Designing a nanobody against a NIPSNAP family protein

A glutamate on the last turn of a helix is the most distinctive residue of this site, a largely helical surface on a NIPSNAP family protein from Rhodobacterales. All structures and outcomes here were computed, and none has been tested experimentally.

Target sequence: MLTCIIQYQIAHHKRAQFQTYARMWGEAIPRNGAELRGYFAPHEGSATLGYGIYDIPSLAEYEAYRARLAQDPLARAAFDLARDEQLLIREDRTFLHRIDRA

Starting nanobody: EVQLVESGGGTVQPGGSLRLSCEVSGTYSWLLKLGWDRQAPGKQRELVATITEFGRPKYADSVKGRFAISRDKDKNTVYLEMNNLKPEDTAVYYCDVDVYSNSTRKRTRSWGQGTQVTVSS

Predicted starting complex, target first:
């Protein structure tokens, strides 16, 4: 089991757009086979740092998941929103495994 | 299913102005984009202007500085203000909307019936 952490740098004054973007992914991620842990918007500290976090069994399953997303019109709509609103300055994706507690 | 009702077309002299309106109704989960296209006789339909749900506009190069798209969210209406009209702006103008529905899992682009704009001396 891997955890994908997506760190977003959100463009200034685009928090409402990020909320809509995150809600679209809230629908698209689970139905394409990943377990969404959540989307997180800035609250205190950074005004522009947001996160999307989901679990997926392996990188092989991630590759299959990406293929399913390419056919999902809601995932396409989320990509279009980000482009058309110039929503994201940066997007960094990291795949991690959880270190179990003792 | 969405419905689009356009109005405001007509005949004007070169340099004149018109305001097109399009009322959007129906059901959807997300409204992705609204816009105006046009089709002149013997030509392909072309994009004129778009506006995002959040109000960010884009324009075709041929209309930049002369046309302005706007939206009234309360009336669910999109407008196209057309200024300094030229004979080459003569076309049928179509409102369009791009929506997504969770219930059908479909992204749908819908078009209105069109409204004629004629610019002639």
């Amino acid at each position: 089991m891997l955890t994908c952490i997506i760190q977003y740098q959100i463009a200034h004054h685009k928090r409402a757009q990020f909320q809509t973007y995150a809600r679209m992914w809230g629908e698209a991620i689970p139905r394409n086979g990943a377990e969404l842990r959540g989307y997180f918007a800035p609250h205190e500290g950074s005004a522009t740092l947001g996160y999307g976090i989901y679990d997926i069994p392996s990188l092989a399953e991630y590759e299959a998941y990406r293929a399913r997303l390419a056919q999902d019109p809601l995932a396409r709509a989320a990509f279009d929103l980000a482009r058309d609103e110039q929503l994201l300055i940066r997007e960094d994706r990291t795949f991690l495994h959880r270190i179990d507690r003792a | 299913e969405v419905q689009l009702v356009e109005s405001g077309g007509g005949t004007v002299q070169p340099g004149g102005s018109l305001r097109l309106s399009c009322e959007v109704s129906g059901t959807y989960s997300w409204l992705l984009k609204l816009g105006w296209d046009r089709q002149a006789p013997g030509k392909q339909r072309e994009l004129v202007a778009t506006i995002t749900e959040f109000g960010r506009p884009k324009y075709a190069d041929s209309v930049k500085g002369r046309f302005a798209i706007s939206r009234d969210k309360d009336k669910n209406t999109v407008y196209l203000e057309m200024n300094n009209l030229k004979p080459e702006d003569t076309a049928v103008y179509y409102c369009d909307v791009d929506v997504y529905s969770n219930s059908t899992r479909k992204r749908t682009r819908s078009w209105g019936q069109g409204t004629q704009v004629t610019v002639s001396s």

Numbering is sequential along each chain rather than following an antibody scheme.

That glutamate is the target's Glu85. In the starting model, the binder's CDR2 loop surrounded it with Thr52, Phe54 and Arg56. In CDR1, the binder's Trp30 lay against the target's Arg23, Met24 and Leu74, while Lys33 formed a salt bridge with the target's Asp84. CDR3 reached the target's Arg31, Pro73, Leu74, Ala77 and Asp80. Every replacement was made in the binder, on the running best, which began as this design.

The first trial changed arginine 56 to asparagine and tyrosine 100 to leucine, and predicted affinity was lower. Arg56 had hydrogen-bonded to the target's Gln86 and the backbone of Asp84, whereas asparagine only grazed Glu85. Leucine kept the packing on the target's Pro73 and Leu74 but could not hydrogen-bond to Arg31. The binder's Lys33 also lost its salt bridge.

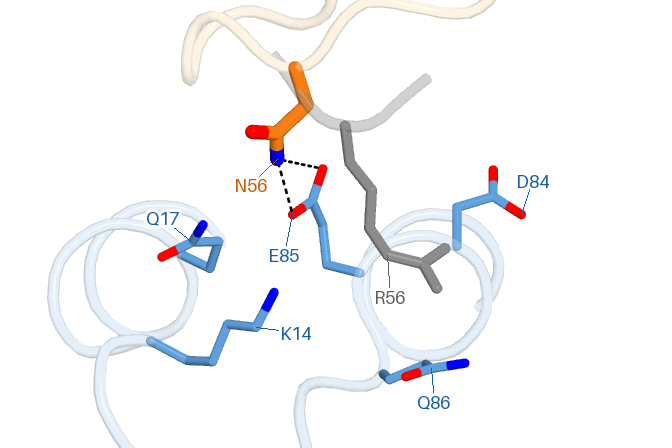
Arginine 56 to asparagine near the target's Asp84, Glu85 and Gln86, with the old side chain gray, the new one orange and target residues blue. Here and below, any dashes link polar atoms that lie close in one sampled model; the description keeps to bonds found in a majority of the models.

With arginine 56 to glycine and arginine 105 to glycine, computed binding went down sharply. Both positions nearly left the interface, and position 105 no longer packed on the target's Arg31. Removing that like-charge pairing evidently did not compensate for the lost contacts, or perhaps for the added loop flexibility.

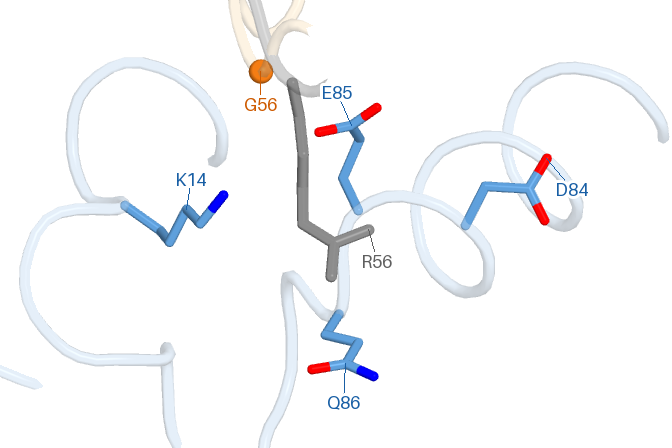
Arginine 56 to glycine, with the target's Lys14, Asp84, Glu85 and Gln86.

Arginine 56 to methionine, tried alone, was predicted to be harmless, though no improvement. Methionine still packed on the target's Glu85. It gave up the hydrogen bonds but also removed a positive charge near the target's Lys14, and these effects may have canceled. The running best kept arginine.

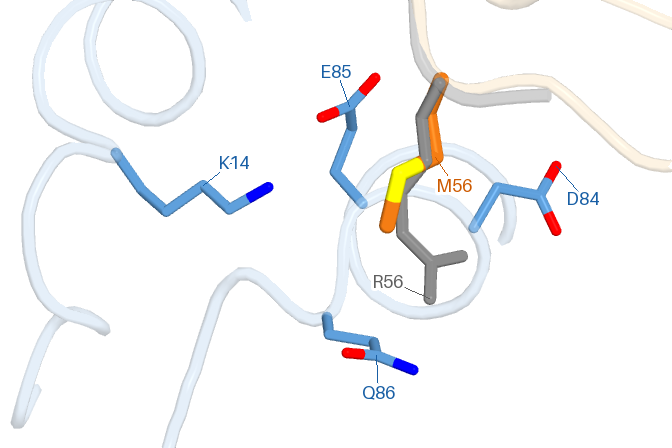
Arginine 56 to methionine beside the target's Lys14, Asp84, Glu85 and Gln86.

Phenylalanine 54 to leucine, paired with arginine 56 to tyrosine, was computed to be strongly unfavorable. The binder could no longer be placed reliably. Its Phe54 had covered the target's Ala16, Gln17, Thr20, Leu81 and Glu85, a patch that leucine might fill poorly, though the tyrosine could also have been responsible.

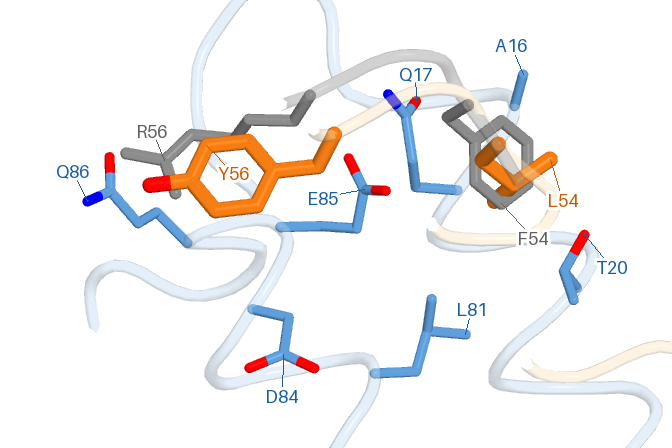
Phenylalanine 54 to leucine and arginine 56 to tyrosine, with the target's Ala16, Thr20, Leu81 and Glu85.

The next trial made the single replacement phenylalanine 54 to alanine, and predicted affinity was much lower. Again no dependable complex emerged. A methyl group cannot span the surface the ring had covered, which suggests that the ring anchored CDR2.

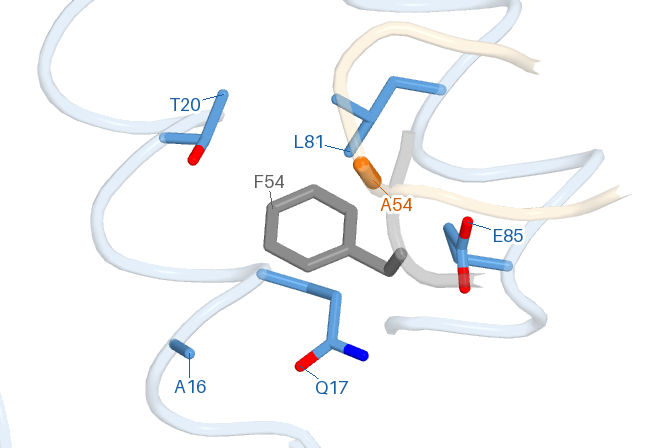
Phenylalanine 54 to alanine, with the target's Ala16, Gln17, Thr20, Leu81 and Glu85.

Tryptophan 30 to phenylalanine together with arginine 107 to tyrosine was predicted to be harmful. The smaller ring at 30 kept the same target partners. Arg107 had packed on the target's Ala77 and paired with Asp80, whereas tyrosine turned toward Arg31, Asp72, Pro73 and Leu74. Its new hydrogen bonds apparently did not repay the loss of that salt bridge and the one from the binder's Lys33.

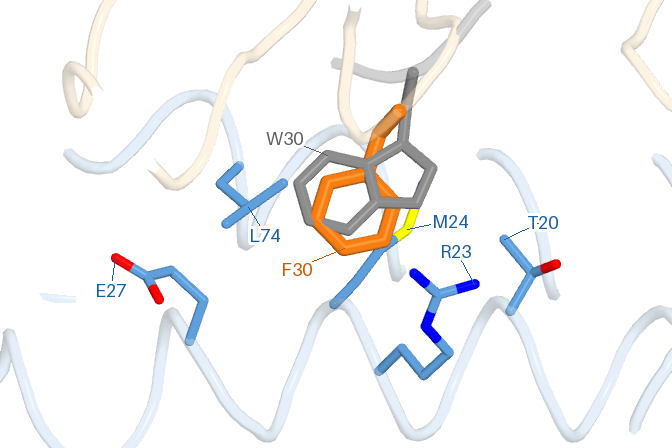
Tryptophan 30 to phenylalanine among the target's Arg23, Met24, Glu27 and Leu74.

When the only replacement was tyrosine 100 to tryptophan, computed binding went down. The indole packed on the target's Arg31, Pro73 and Leu74, but the hydrogen bond to Arg31 disappeared, as did the packing of the binder's Arg105 there. The tyrosine hydroxyl seemed to be worth more than extra ring surface.

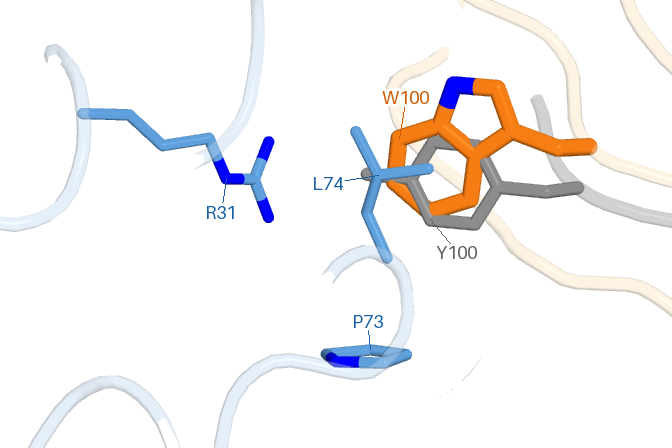
Tyrosine 100 to tryptophan, with the target's Arg31, Pro73 and Leu74.

Combining tyrosine 100 to valine with arginine 107 to asparagine left predicted affinity far lower. Valine scarcely reached the target's Arg31 and no longer packed on Pro73 or Leu74. Asparagine rested on the target's Pro73, without the charge to pair with Asp80. Both side chains were probably too short for their former partners.

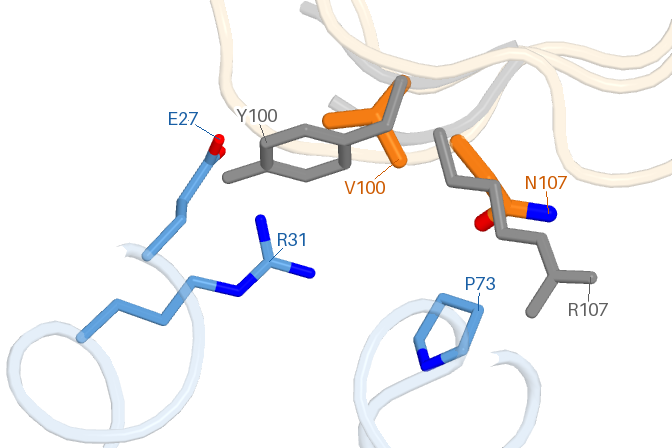
Tyrosine 100 to valine and arginine 107 to asparagine near the target's Glu27, Arg31 and Pro73, with the old binder laid onto the new pose.

Threonine 52 to arginine was computed to be highly unfavorable. Threonine had nestled against the target's Asp84 and Glu85, hydrogen-bonding to the latter, and with arginine the binder's position became uncertain. A positive charge might seem to suit two acids, but there was probably no room for so long a side chain.

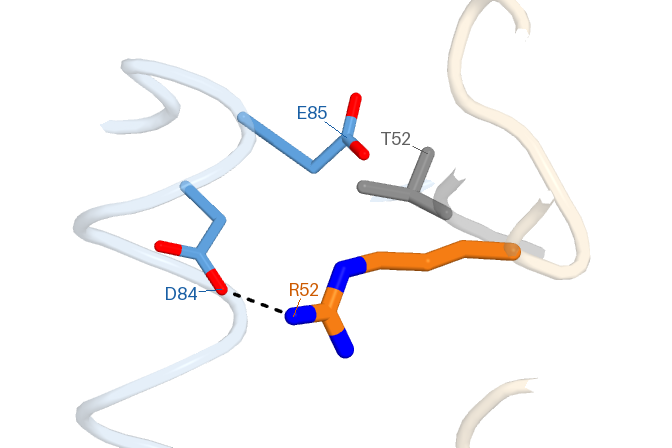
Threonine 52 to arginine beside the target's Asp84 and Glu85.

Arginine 56 to methionine returned alongside asparagine 102 to serine, and predicted affinity was higher. Methionine again packed on the target's Glu85. Asn102 had only brushed the target's Glu27 and Leu74, while serine hydrogen-bonded to Glu27. Since methionine alone had been neutral, the serine probably supplied the gain. Both replacements entered the running best.

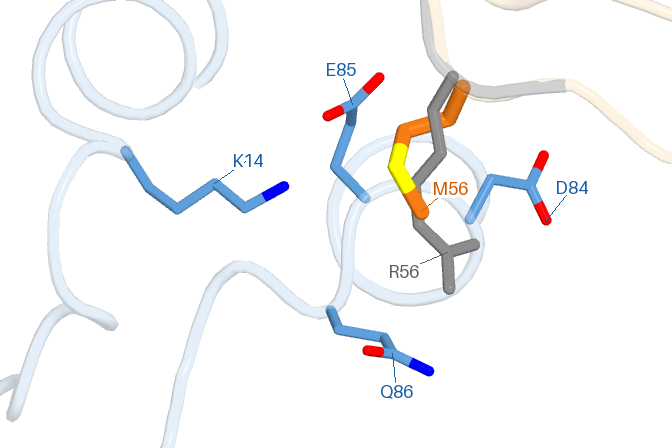
Arginine 56 to methionine, with the target's Lys14, Asp84, Glu85 and Gln86.

Computed binding fell steeply after tyrosine 100 to phenylalanine and arginine 107 to isoleucine. Phenylalanine preserved the packing on the target's Pro73 and Leu74 but lacked the hydroxyl for Arg31. Isoleucine touched the target's Pro73 instead of Ala77 and Asp80, and the binder's Lys33 lost its salt bridge. Nonpolar contact seemed a poor substitute for these polar links.

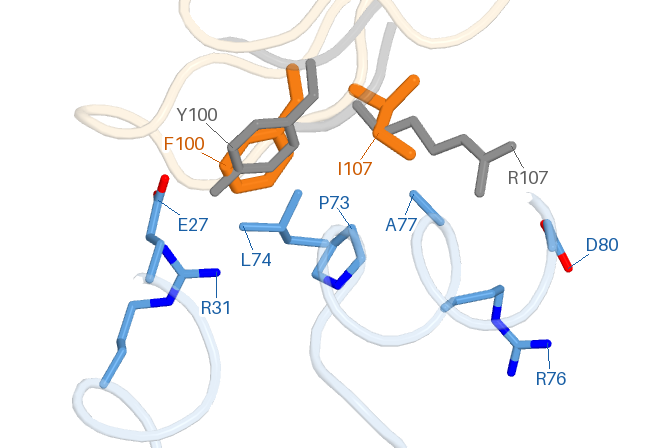
Tyrosine 100 to phenylalanine and arginine 107 to isoleucine, with the target's Arg31, Pro73, Leu74, Ala77 and Asp80.

Glycine 55 to leucine with tyrosine 100 to asparagine was predicted to be very harmful. No trustworthy arrangement was found, so the cause is uncertain. The binder's Gly55 had made little contact with the target's Glu85 but may have permitted a tight turn in CDR2, and asparagine removed the ring that had covered the target's Pro73 and Leu74.

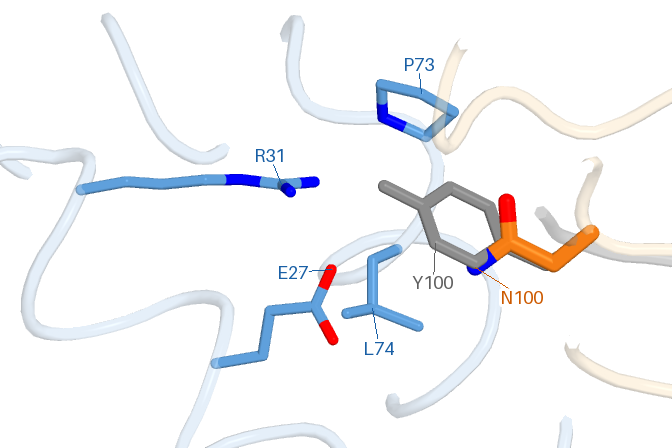
Tyrosine 100 to asparagine near the target's Arg31, Pro73 and Leu74, with the variant laid onto the earlier design's pose.

For methionine 56 to phenylalanine plus tyrosine 100 to lysine, predicted affinity was much lower. This variant also lacked a convincing fit. Lysine may have been repelled by the target's Arg31, and a rigid ring may have sat less easily on its Glu85 than methionine had, but the two effects could not be separated.

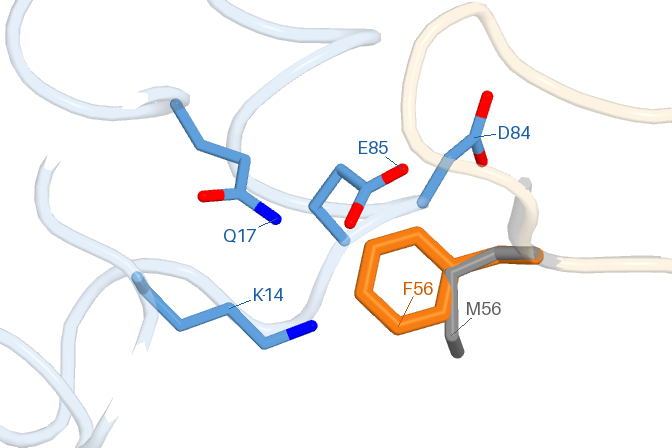
Methionine 56 to phenylalanine near the target's Lys14, Asp84 and Glu85, with the variant laid onto the earlier design's pose.

Phenylalanine 54 to isoleucine sent computed binding far down. Isoleucine still touched the target's Ala16, Gln17 and Thr20, but not Leu81 or Glu85, and the binder's Lys33, Met56 and Arg107 lost contacts too. As with alanine and leucine, an aliphatic side chain seemed unable to stand in for the broad, flat ring.

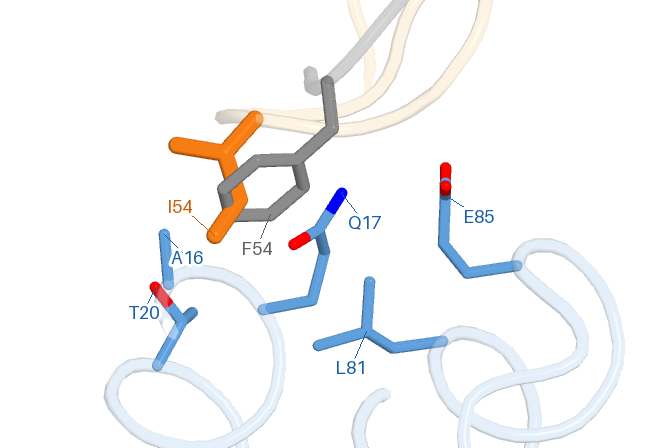
Phenylalanine 54 to isoleucine, with the target's Ala16, Gln17, Thr20, Leu81 and Glu85.

Tryptophan 30 to tyrosine was predicted to be helpful. Tyrosine kept the target's Met24 and Leu74, traded Arg23 for Thr20, and hydrogen-bonded to Glu27, where tryptophan had merely packed. A smaller ring with a polar tip may suit this nonpolar patch with its acidic edge. The replacement was carried forward.

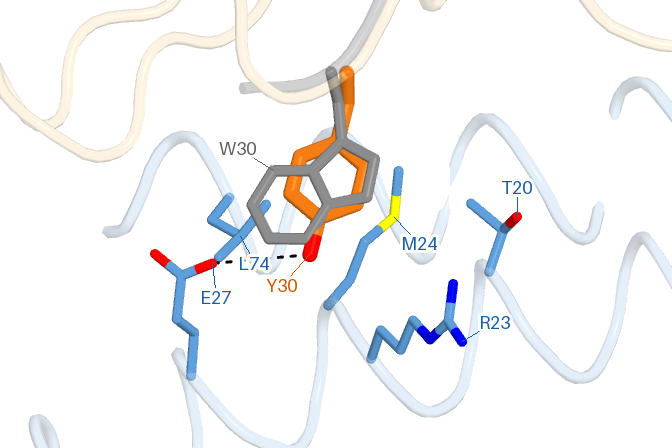
Tryptophan 30 to tyrosine among the target's Thr20, Arg23, Met24, Glu27 and Leu74.

Glutamate 53 to asparagine and proline 57 to threonine were tried together and computed to be favorable. Neither original residue had held a steady target contact, nor did the threonine. The binder's Asn53 and Phe54 now made backbone hydrogen bonds to the target's Glu85, and Met56 reached Gln86, although Phe54 left Leu81 and Lys58 lost its salt bridge to Asp84. Removing a negative charge or freeing the backbone may have reseated CDR2. Both joined the running best.

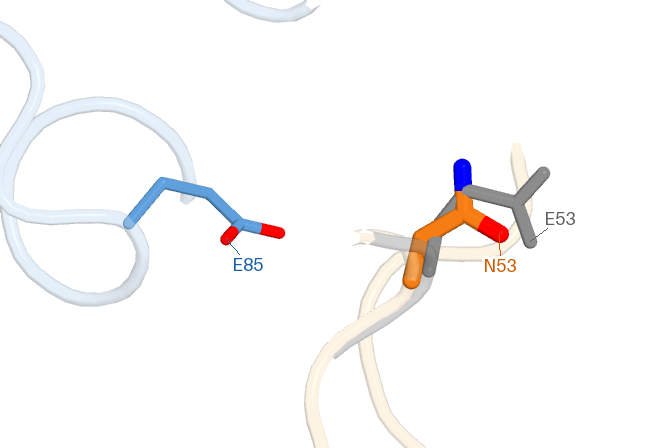
Glutamate 53 to asparagine beside the target's Glu85.

With serine 102 to isoleucine and arginine 107 to histidine, predicted affinity was far lower. Isoleucine packed on the target's Glu27 but could not hydrogen-bond to it. Histidine, shorter than arginine and mostly uncharged, made only glancing contact with the target's Ala77 and Asp80. Either lost polar link could have contributed.

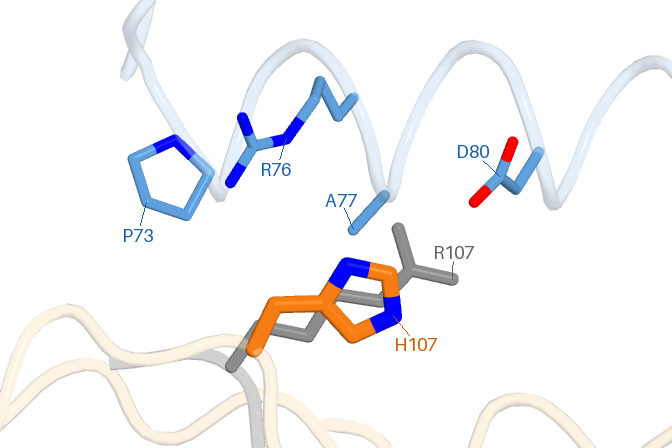
Arginine 107 to histidine, with the target's Pro73, Arg76, Ala77 and Asp80.

Leucine 32 to tyrosine was predicted to be strongly harmful. Leucine had packed on the target's Ala77, which tyrosine hardly met, and the binder's Thr52 lost its packing on Asp84. The ring may have been too bulky, although these modest contact changes did not explain so large a drop.

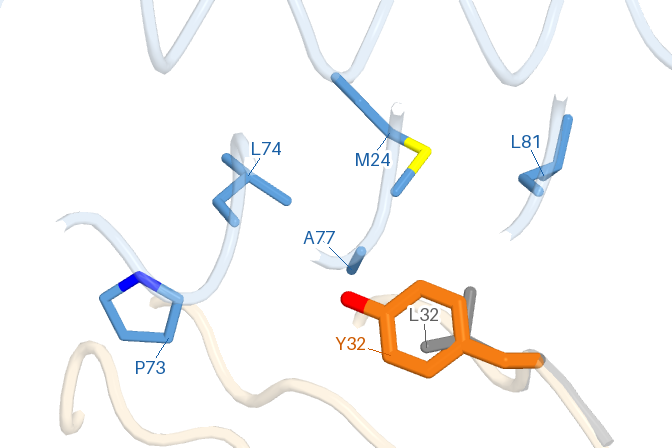
Leucine 32 to tyrosine among the target's Met24, Leu74, Ala77 and Leu81.

The best design overall carried Tyr30, Asn53, Met56, Thr57 and Ser102. Its predicted affinity was much higher than that of the start, and its interface was modelled with confidence.

Final nanobody: EVQLVESGGGTVQPGGSLRLSCEVSGTYSYLLKLGWDRQAPGKQRELVATITNFGMTKYADSVKGRFAISRDKDKNTVYLEMNNLKPEDTAVYYCDVDVYSSSTRKRTRSWGQGTQVTVSS

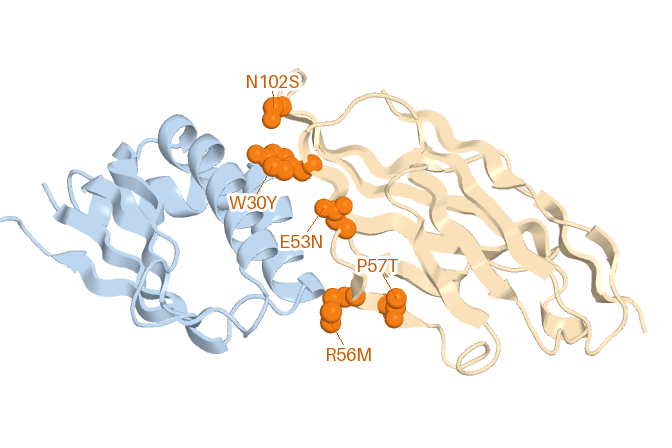
The final complex, with the target pale blue, the binder pale orange and the side chains that differ from the start as orange spheres.

The predictions favored a binder that gripped the target's Glu85 with a compact threonine at 52 and the CDR2 backbone, and laid phenylalanine 54 across the target's Ala16, Gln17 and Thr20. Position 56 accepted methionine or arginine. Tyrosine was preferred at 30, over the target's Met24 and Leu74, though its hydrogen bond to Glu27 did not persist in the final model. Tyrosine was also preferred at 100, packing on the target's Pro73 and Leu74 while hydrogen-bonding to Arg31. Leucine at 32 suited the target's Ala77, and serine at 102 its Glu27. The binder's Arg107 and Lys33 supplied positive charges for the target's Asp80 and Asp84, although neither was tested alone.

The predictions argued against extra bulk at 32 or 52, aliphatic side chains at 54, and giving up Tyr100 or Arg107. New hydrogen bonds alone were a poor guide, since several variants gained one to the target's Glu27 and still fell in computed binding, often while losing the binder's Lys33 salt bridge.